Pairing a minibinder with an actinomycete deaminase-reductase domain

How can a small protein satisfy exposed backbone hydrogen-bonding groups, cover hydrophobic side chains and accommodate charges of both signs? That is the problem posed by this site on a bacterial bifunctional deaminase-reductase C-terminal domain-containing protein from Actinomycetes. All structures and binding outcomes here are computed predictions, not experimental findings.

Target: MWAGIGSMVIGRHLFDMTDGWEGSPPAGEHVVVVSHRPKPEGWHPEASYLFVDDVAKAVAKAGELAGERIVAVAAGDVGGQAFALGLVDEVAMDVVPVVFGSGKRYFGSVDAQHLLEDPHTVIRGDRVLHLRFRVRRQPSGFPPLTEE

Starting binder, 81 residues: RVVLMPVPALRRDGYRYYFNYVEVRVDPDDPNRLAGAARAVPEADPAAPSRYVIVVYQRNPDTGRLRIVRVFDLDQVDQLR

The two are predicted to dock like this:
Amino acid sequence: MWAGIGSMVIGRHLFDMTDGWEGSPPAGEHVVVVSHRPKPEGWHPEASYLFVDDVAKAVAKAGELAGERIVAVAAGDVGGQAFALGLVDEVAMDVVPVVFGSGKRYFGSVDAQHLLEDPHTVIRGDRVLHLRFRVRRQPSGFPPLTEE
Amino acid sequence: RVVLMPVPALRRDGYRYYFNYVEVRVDPDDPNRLAGAARAVPEADPAAPSRYVIVVYQRNPDTGRLRIVRVFDLDQVDQLR
């Protein structure tokens, strides 16, 4: 799953939670952080971390940095915004057999209904189901209905 | 290609924990004590089969930093409070 990632897009909350992995991204070589606040002064000056204040700019910059490799966008608020803007090509999920009864929304604040393609990847691991869905490119992908 | 996915990770005691993006409040008196599922990978052998676990972490309210305070098997989910 993590092989082939060139860059990551994350929100400020995840950056703060992890201290940006102390300047060493867990996948890829570059991180773009969506934040209206700047990078902390003196924070790991050799780390390839960029701070931008707009999700679309962040995805674009991450794409430039990744080249032919994958841009991973963190699920949650930033990922949901990227999804709503039509910037996401694929959704990846890992499902484990636990119901917590509460939590955070995987697509953040997206409150409209969306239809994904059927999953192209369904892998049963040890106590996990790995799912991968392509995102539909254009809303007009449905053929017109004909007579019944 | 742009892929929306869960993104990692915290380290503790020779393991990396890759979050399954669940931040469940587990203490009604402490909004900074959270739980979720995570994939545990030994740092010494990243190719080893992963193990999914429940992680309890504490959020520092001033910095937002998370710290893992408990790890237990998925079968022990009823130990969340």

Each candidate makes swaps in the parent, the best design so far, and is compared with it.

Problem: Only improved binding earns a place. Does L4M with Y52K, D73S and D75S qualify?

Solution: No; predicted binding falls sharply, and the parent stays. In the parent, L4 sits among target A75, V88, Y106 and F107, Y52 covers target V96 and V128, and both aspartates form salt bridges with target R127. The candidate has no reliable pose, so blame cannot be assigned.

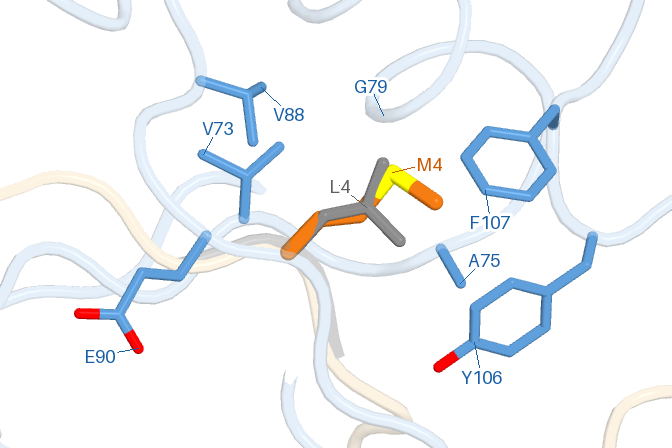
L4M near target V88, Y106 and F107, with the old side chain gray, the new one orange and target residues blue. These views use one predicted model apiece and draw its polar contacts as dashes; the text counts only contacts that most of the models share.

Problem: Does L4M with E23L, Y57L and R59K damage the interface?

Solution: Yes, predicted binding suffers badly, and the parent stays. E23L removes the charge that pairs with target K104, while Y57 and R59 hardly meet the target. Again, no trustworthy pose emerges to explain the loss.

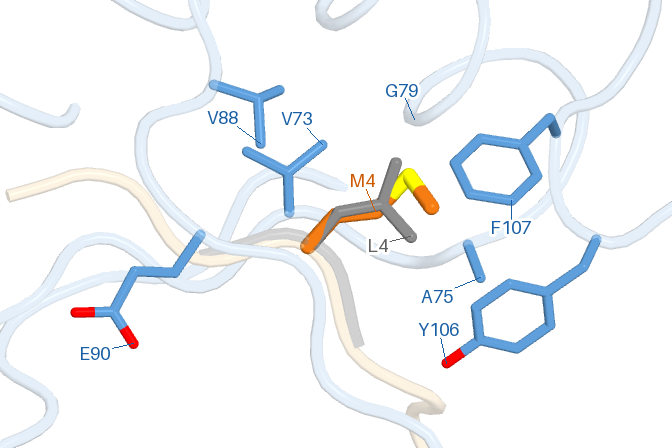
L4M beside target A75, G79 and Y106.

Problem: Is A9E with Y18F affinity-enhancing, affinity-reducing or neutral?

Solution: Enhancing, as predicted, and this becomes the parent. In the second strand, E9 keeps the backbone hydrogen bond to target W21 and reaches target P26. F18, in the third strand, still rests on target W2. Added reach or a less polar ring could be responsible.

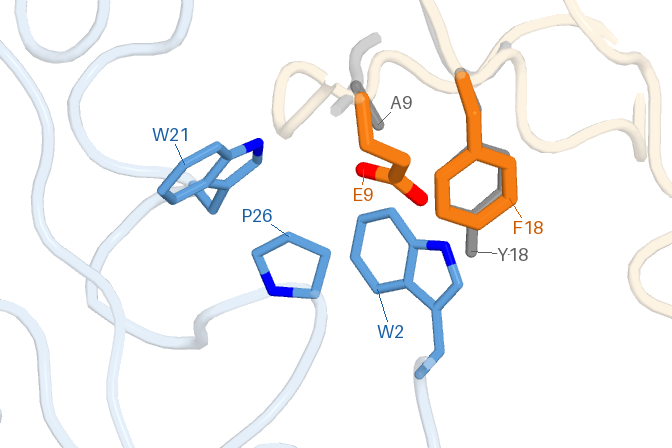
A9E and Y18F with target W2, W21 and P26.

Problem: Which way does binding move with L4M, M5R, P6A and N20G?

Solution: Downward, in the model, so the parent stays. M4 keeps leucine's contacts, but R5 leaves target M1, I5 and A72 and approaches the like charge of target R132. A6 trades packing on target Y106 for a hydrogen bond, and G20 loses that residue. Charge repulsion and a floppier backbone are both plausible costs.

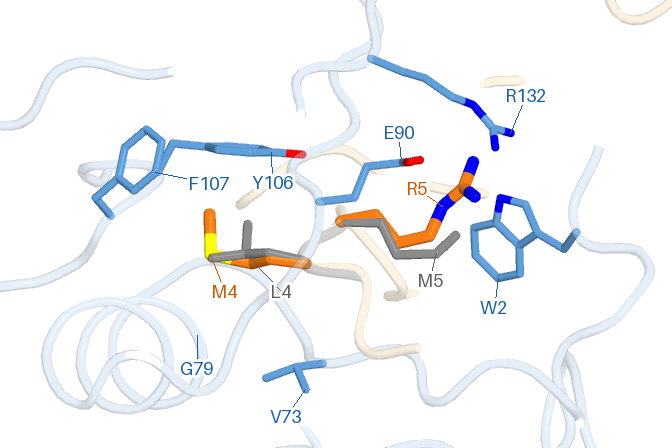
L4M and M5R near target W2, Y106 and R132.

Problem: With V7F, I54L, R65A and D73T, is binding tightened or loosened?

Solution: Greatly loosened, by prediction, and the parent stays. F7, in the loop after the first strand, gains target I10 and A72 but loses L14 and W21, suggesting an awkward fit. A65 and T73 drop salt bridges to target E22 and R127. L54's added contact with target V98 and F100 does not rescue the candidate.

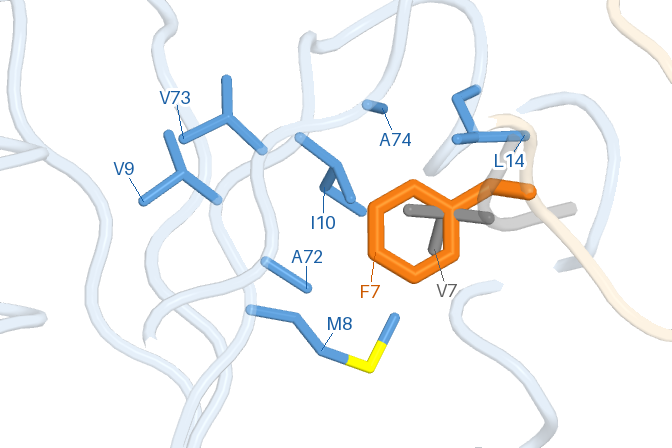
V7F among target M8, I10, A72 and A74.

Problem: Is M5N with F18L, Y21L and L66H deleterious?

Solution: Yes, severely so in the prediction; the parent stays. N5 keeps its backbone bonds but abandons target M1, W2, I5 and A72, perhaps being too short and polar. L21 loses target H13 and M17 while gaining A75. L18 and H66 keep their partners.

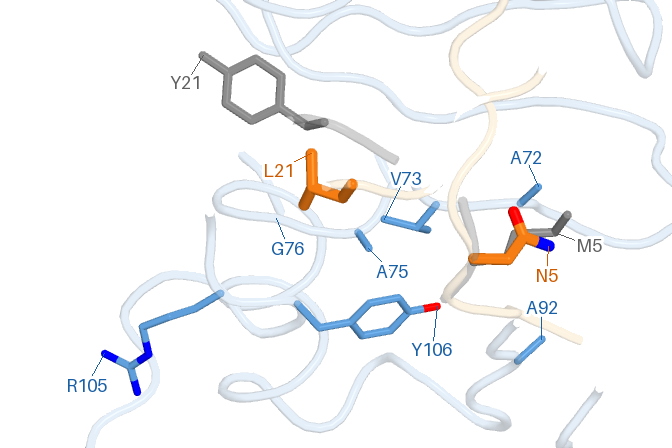
M5N and Y21L near target A72, A75 and Y106.

Problem: Does V7L with N20T make the cut as an improvement?

Solution: It does; predicted binding rises, giving a new parent. L7 exchanges target L14 and W21 for W2, A72 and V73, while T20 moves from target Y106 to D94. Binder E9 and Y21 gain hydrogen bonds to target W21 and S102. Leucine may fit better, though the swaps are not tested separately.

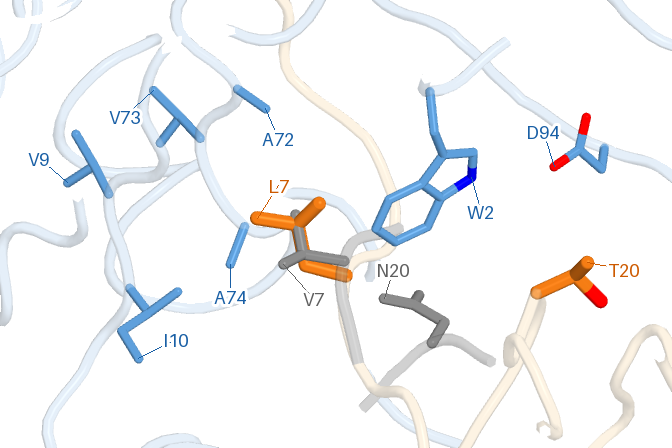
V7L and N20T with target W2, A72, V73 and D94.

Problem: Would F18G with R65Q harm the interface?

Solution: Yes, binding is expected to suffer, and the parent stays. Glycine has no ring to lay against target W2, and neutral Q65 loses the salt bridge to target D19. Either loss could matter.

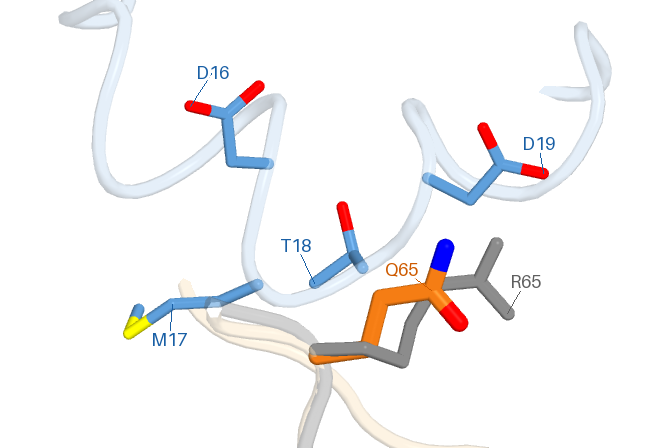
R65Q beside target D16, M17 and D19.

Problem: Categorise L7I with R65T by its effect on affinity.

Solution: Predicted to reduce affinity, so the parent stays. I7 adds target I10, L14 and W21 but loses W2, as does binder M5. T65 gives up target T18 and D19. Touching more residues need not mean fitting better.

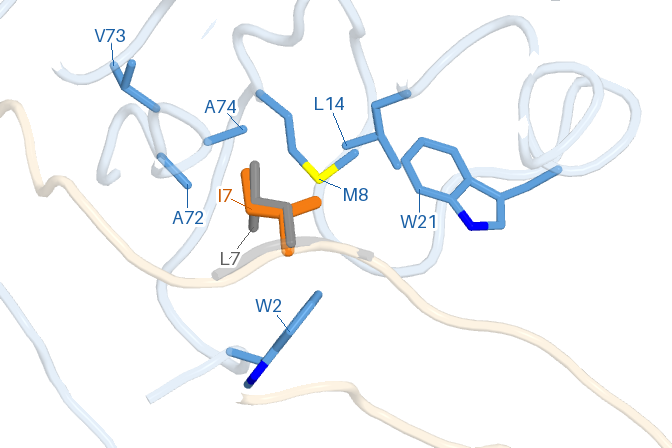
L7I among target W2, M8, L14 and W21.

Problem: In which direction do L7M and L66G shift binding?

Solution: Steeply downward, as computed; the parent stays. M7 loses target W2, M8, A72 and V73, keeping A74 and gaining L14. G66, in the sixth strand, retains its backbone bond to target M17 but no longer packs against it. Both losses plausibly contribute.

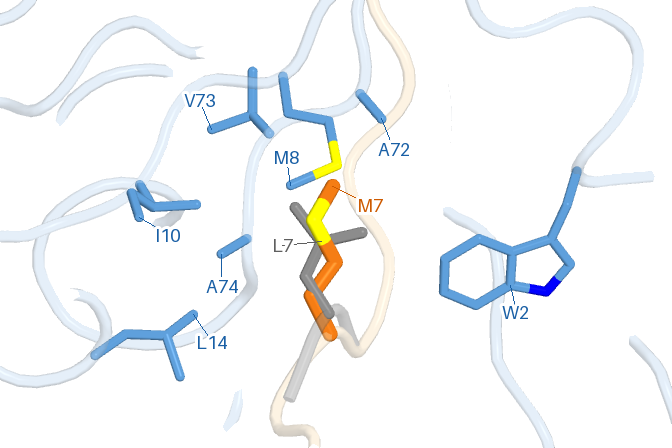
L7M near target M8, L14 and A74.

Problem: Do L4M, M5R, P8L and V69E together tighten or loosen binding?

Solution: They are predicted to tighten it, and all enter the parent. M4 and L8 keep their predecessors' partners, and E69 makes no lasting contact. R5 again leaves target M1, I5 and A72 and nears R132, but now forms a salt bridge with target D94. That pairing, with P6 and T20 present, may explain the contrast with the earlier M5R candidate.

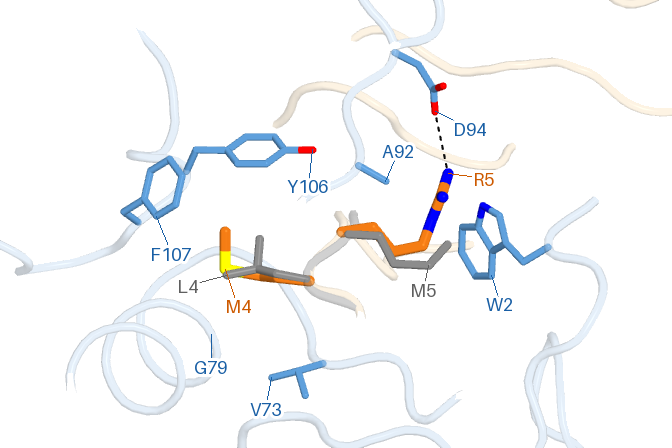
L4M and M5R with target W2, D94 and Y106.

Problem: Is R1S with R39I detrimental to binding?

Solution: No, the predicted effect is neutral, and the parent stays. Terminal S1 keeps the backbone bond to target V71. It loses target I70 and the E90 salt bridge but also escapes target R132's like charge, while I39 gains packing on target M1. These effects may cancel.

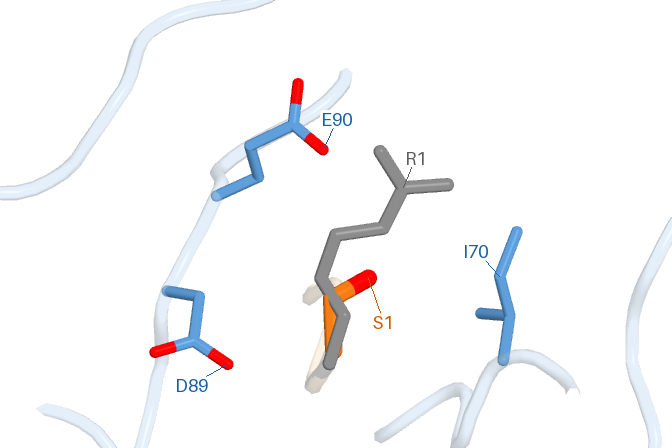
R1S beside target I70, D89 and E90.

Problem: Does L7F with F18M, A37I and R65G qualify as a gain?

Solution: No; modelled binding drops heavily, and the parent stays. F7 trades target V73 for I5, M18 loses target M1, and G65 forfeits salt bridges to target D19 and E22. I37 adds target V96. Both F7 candidates fare poorly, but both also remove R65, so the cause is uncertain.

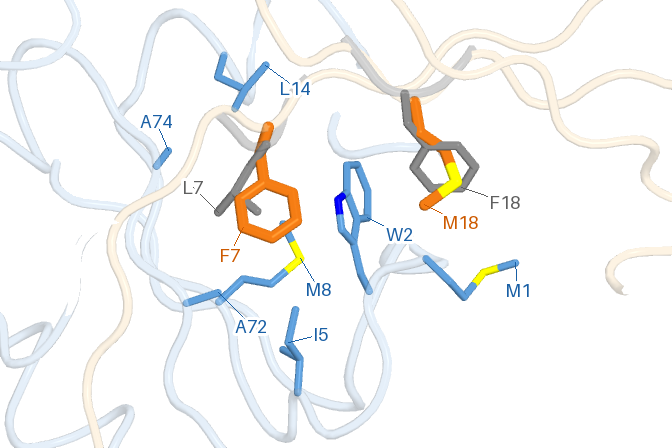
L7F and F18M near target M1, W2, I5 and M8.

Problem: Does the interface suffer from E9D with L80M?

Solution: Yes, predicted binding weakens, and the parent stays. The shorter D9 keeps its backbone bond to target W21 but loses the side-chain one. Near the binder's end, M80 lets go of target F100.

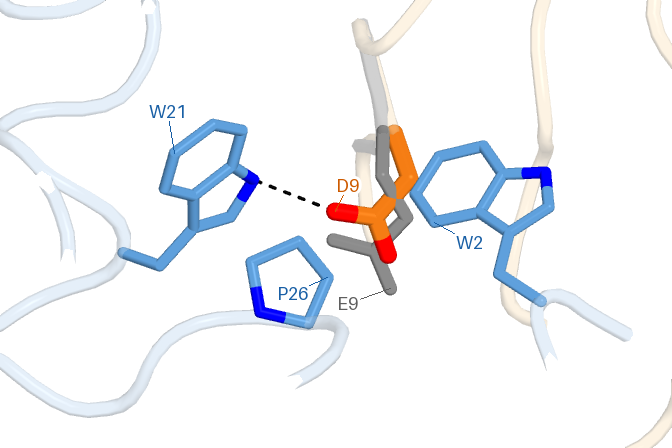
E9D with target W2, W21 and P26.

Problem: Classify R16V with F18A, E23A and V24Y as enhancing, reducing or neutral.

Solution: Strongly reducing, by prediction; the parent stays. The replaced residues engage target P26 (R16), M1 and W2 (F18), K104 (E23) and F100 (V24). Without a dependable pose, their contributions cannot be separated.

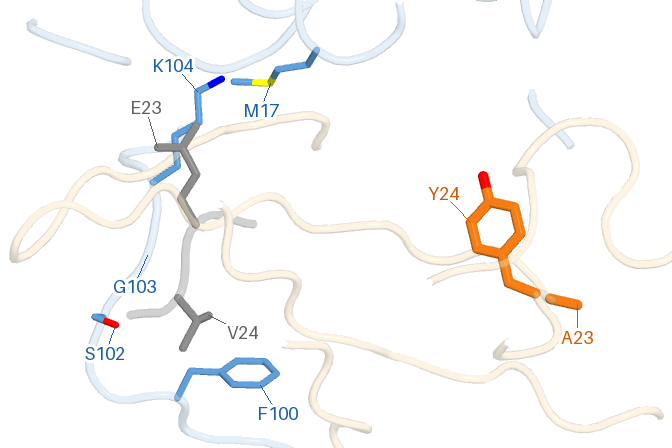
E23A and V24Y, laid onto the earlier design's pose, near target F100 and K104.

Problem: Does binding go up or down with E9A and R65Q?

Solution: Neither appreciably, in the model, so the parent stays. A9 loses the side-chain bond to target W21 but gains target W2, and Q65 loses its salt bridges. Unless A9 compensates, these polar contacts are dispensable, which casts suspicion on F18G and L80M in earlier losses.

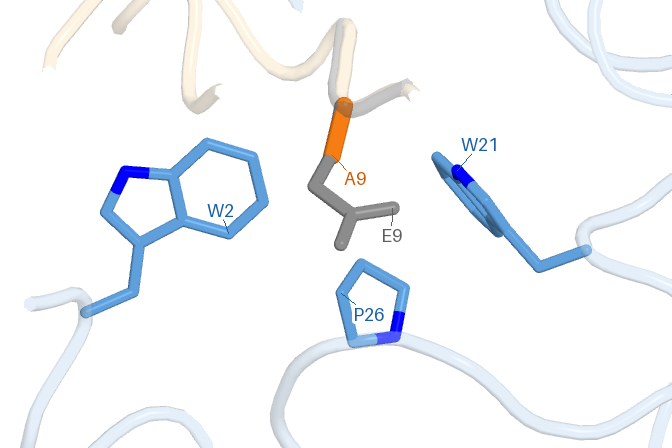
E9A beside target W2, W21 and P26.

The best design carries L4M, M5R, V7L, P8L, A9E, Y18F, N20T and V69E. It has a confidently modelled interface and is predicted to bind far better than the start.

Final binder: RVVMRPLLELRRDGYRYFFTYVEVRVDPDDPNRLAGAARAVPEADPAAPSRYVIVVYQRNPDTGRLRIERVFDLDQVDQLR

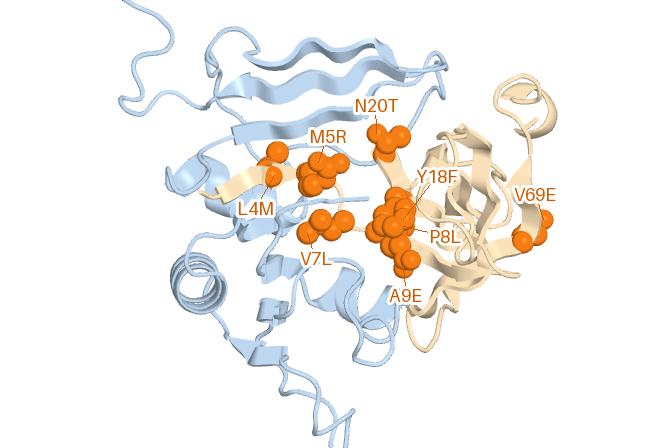
The final complex, with target pale blue, binder pale orange and side chains that differ from the start as orange spheres.

The predictions favor a first strand, binder residues 1 to 5, hydrogen-bonded between target V71–A75 and D89–A92. Position 4 accepts leucine or methionine against target Y106 and F107, and arginine suits position 5 when it reaches target D94. They favor leucine at 7, phenylalanine at 18 against target W2, threonine at 20, and leucine at 66 and 80 against target M17 and F100. Arginine at 1 or 65 and glutamate at 9 appear negotiable.

The predictions discourage phenylalanine, isoleucine or methionine at 7, asparagine at 5, small residues at 18 or 66, and removing the acids facing target R127. Each warning comes from combined swaps and remains an inference.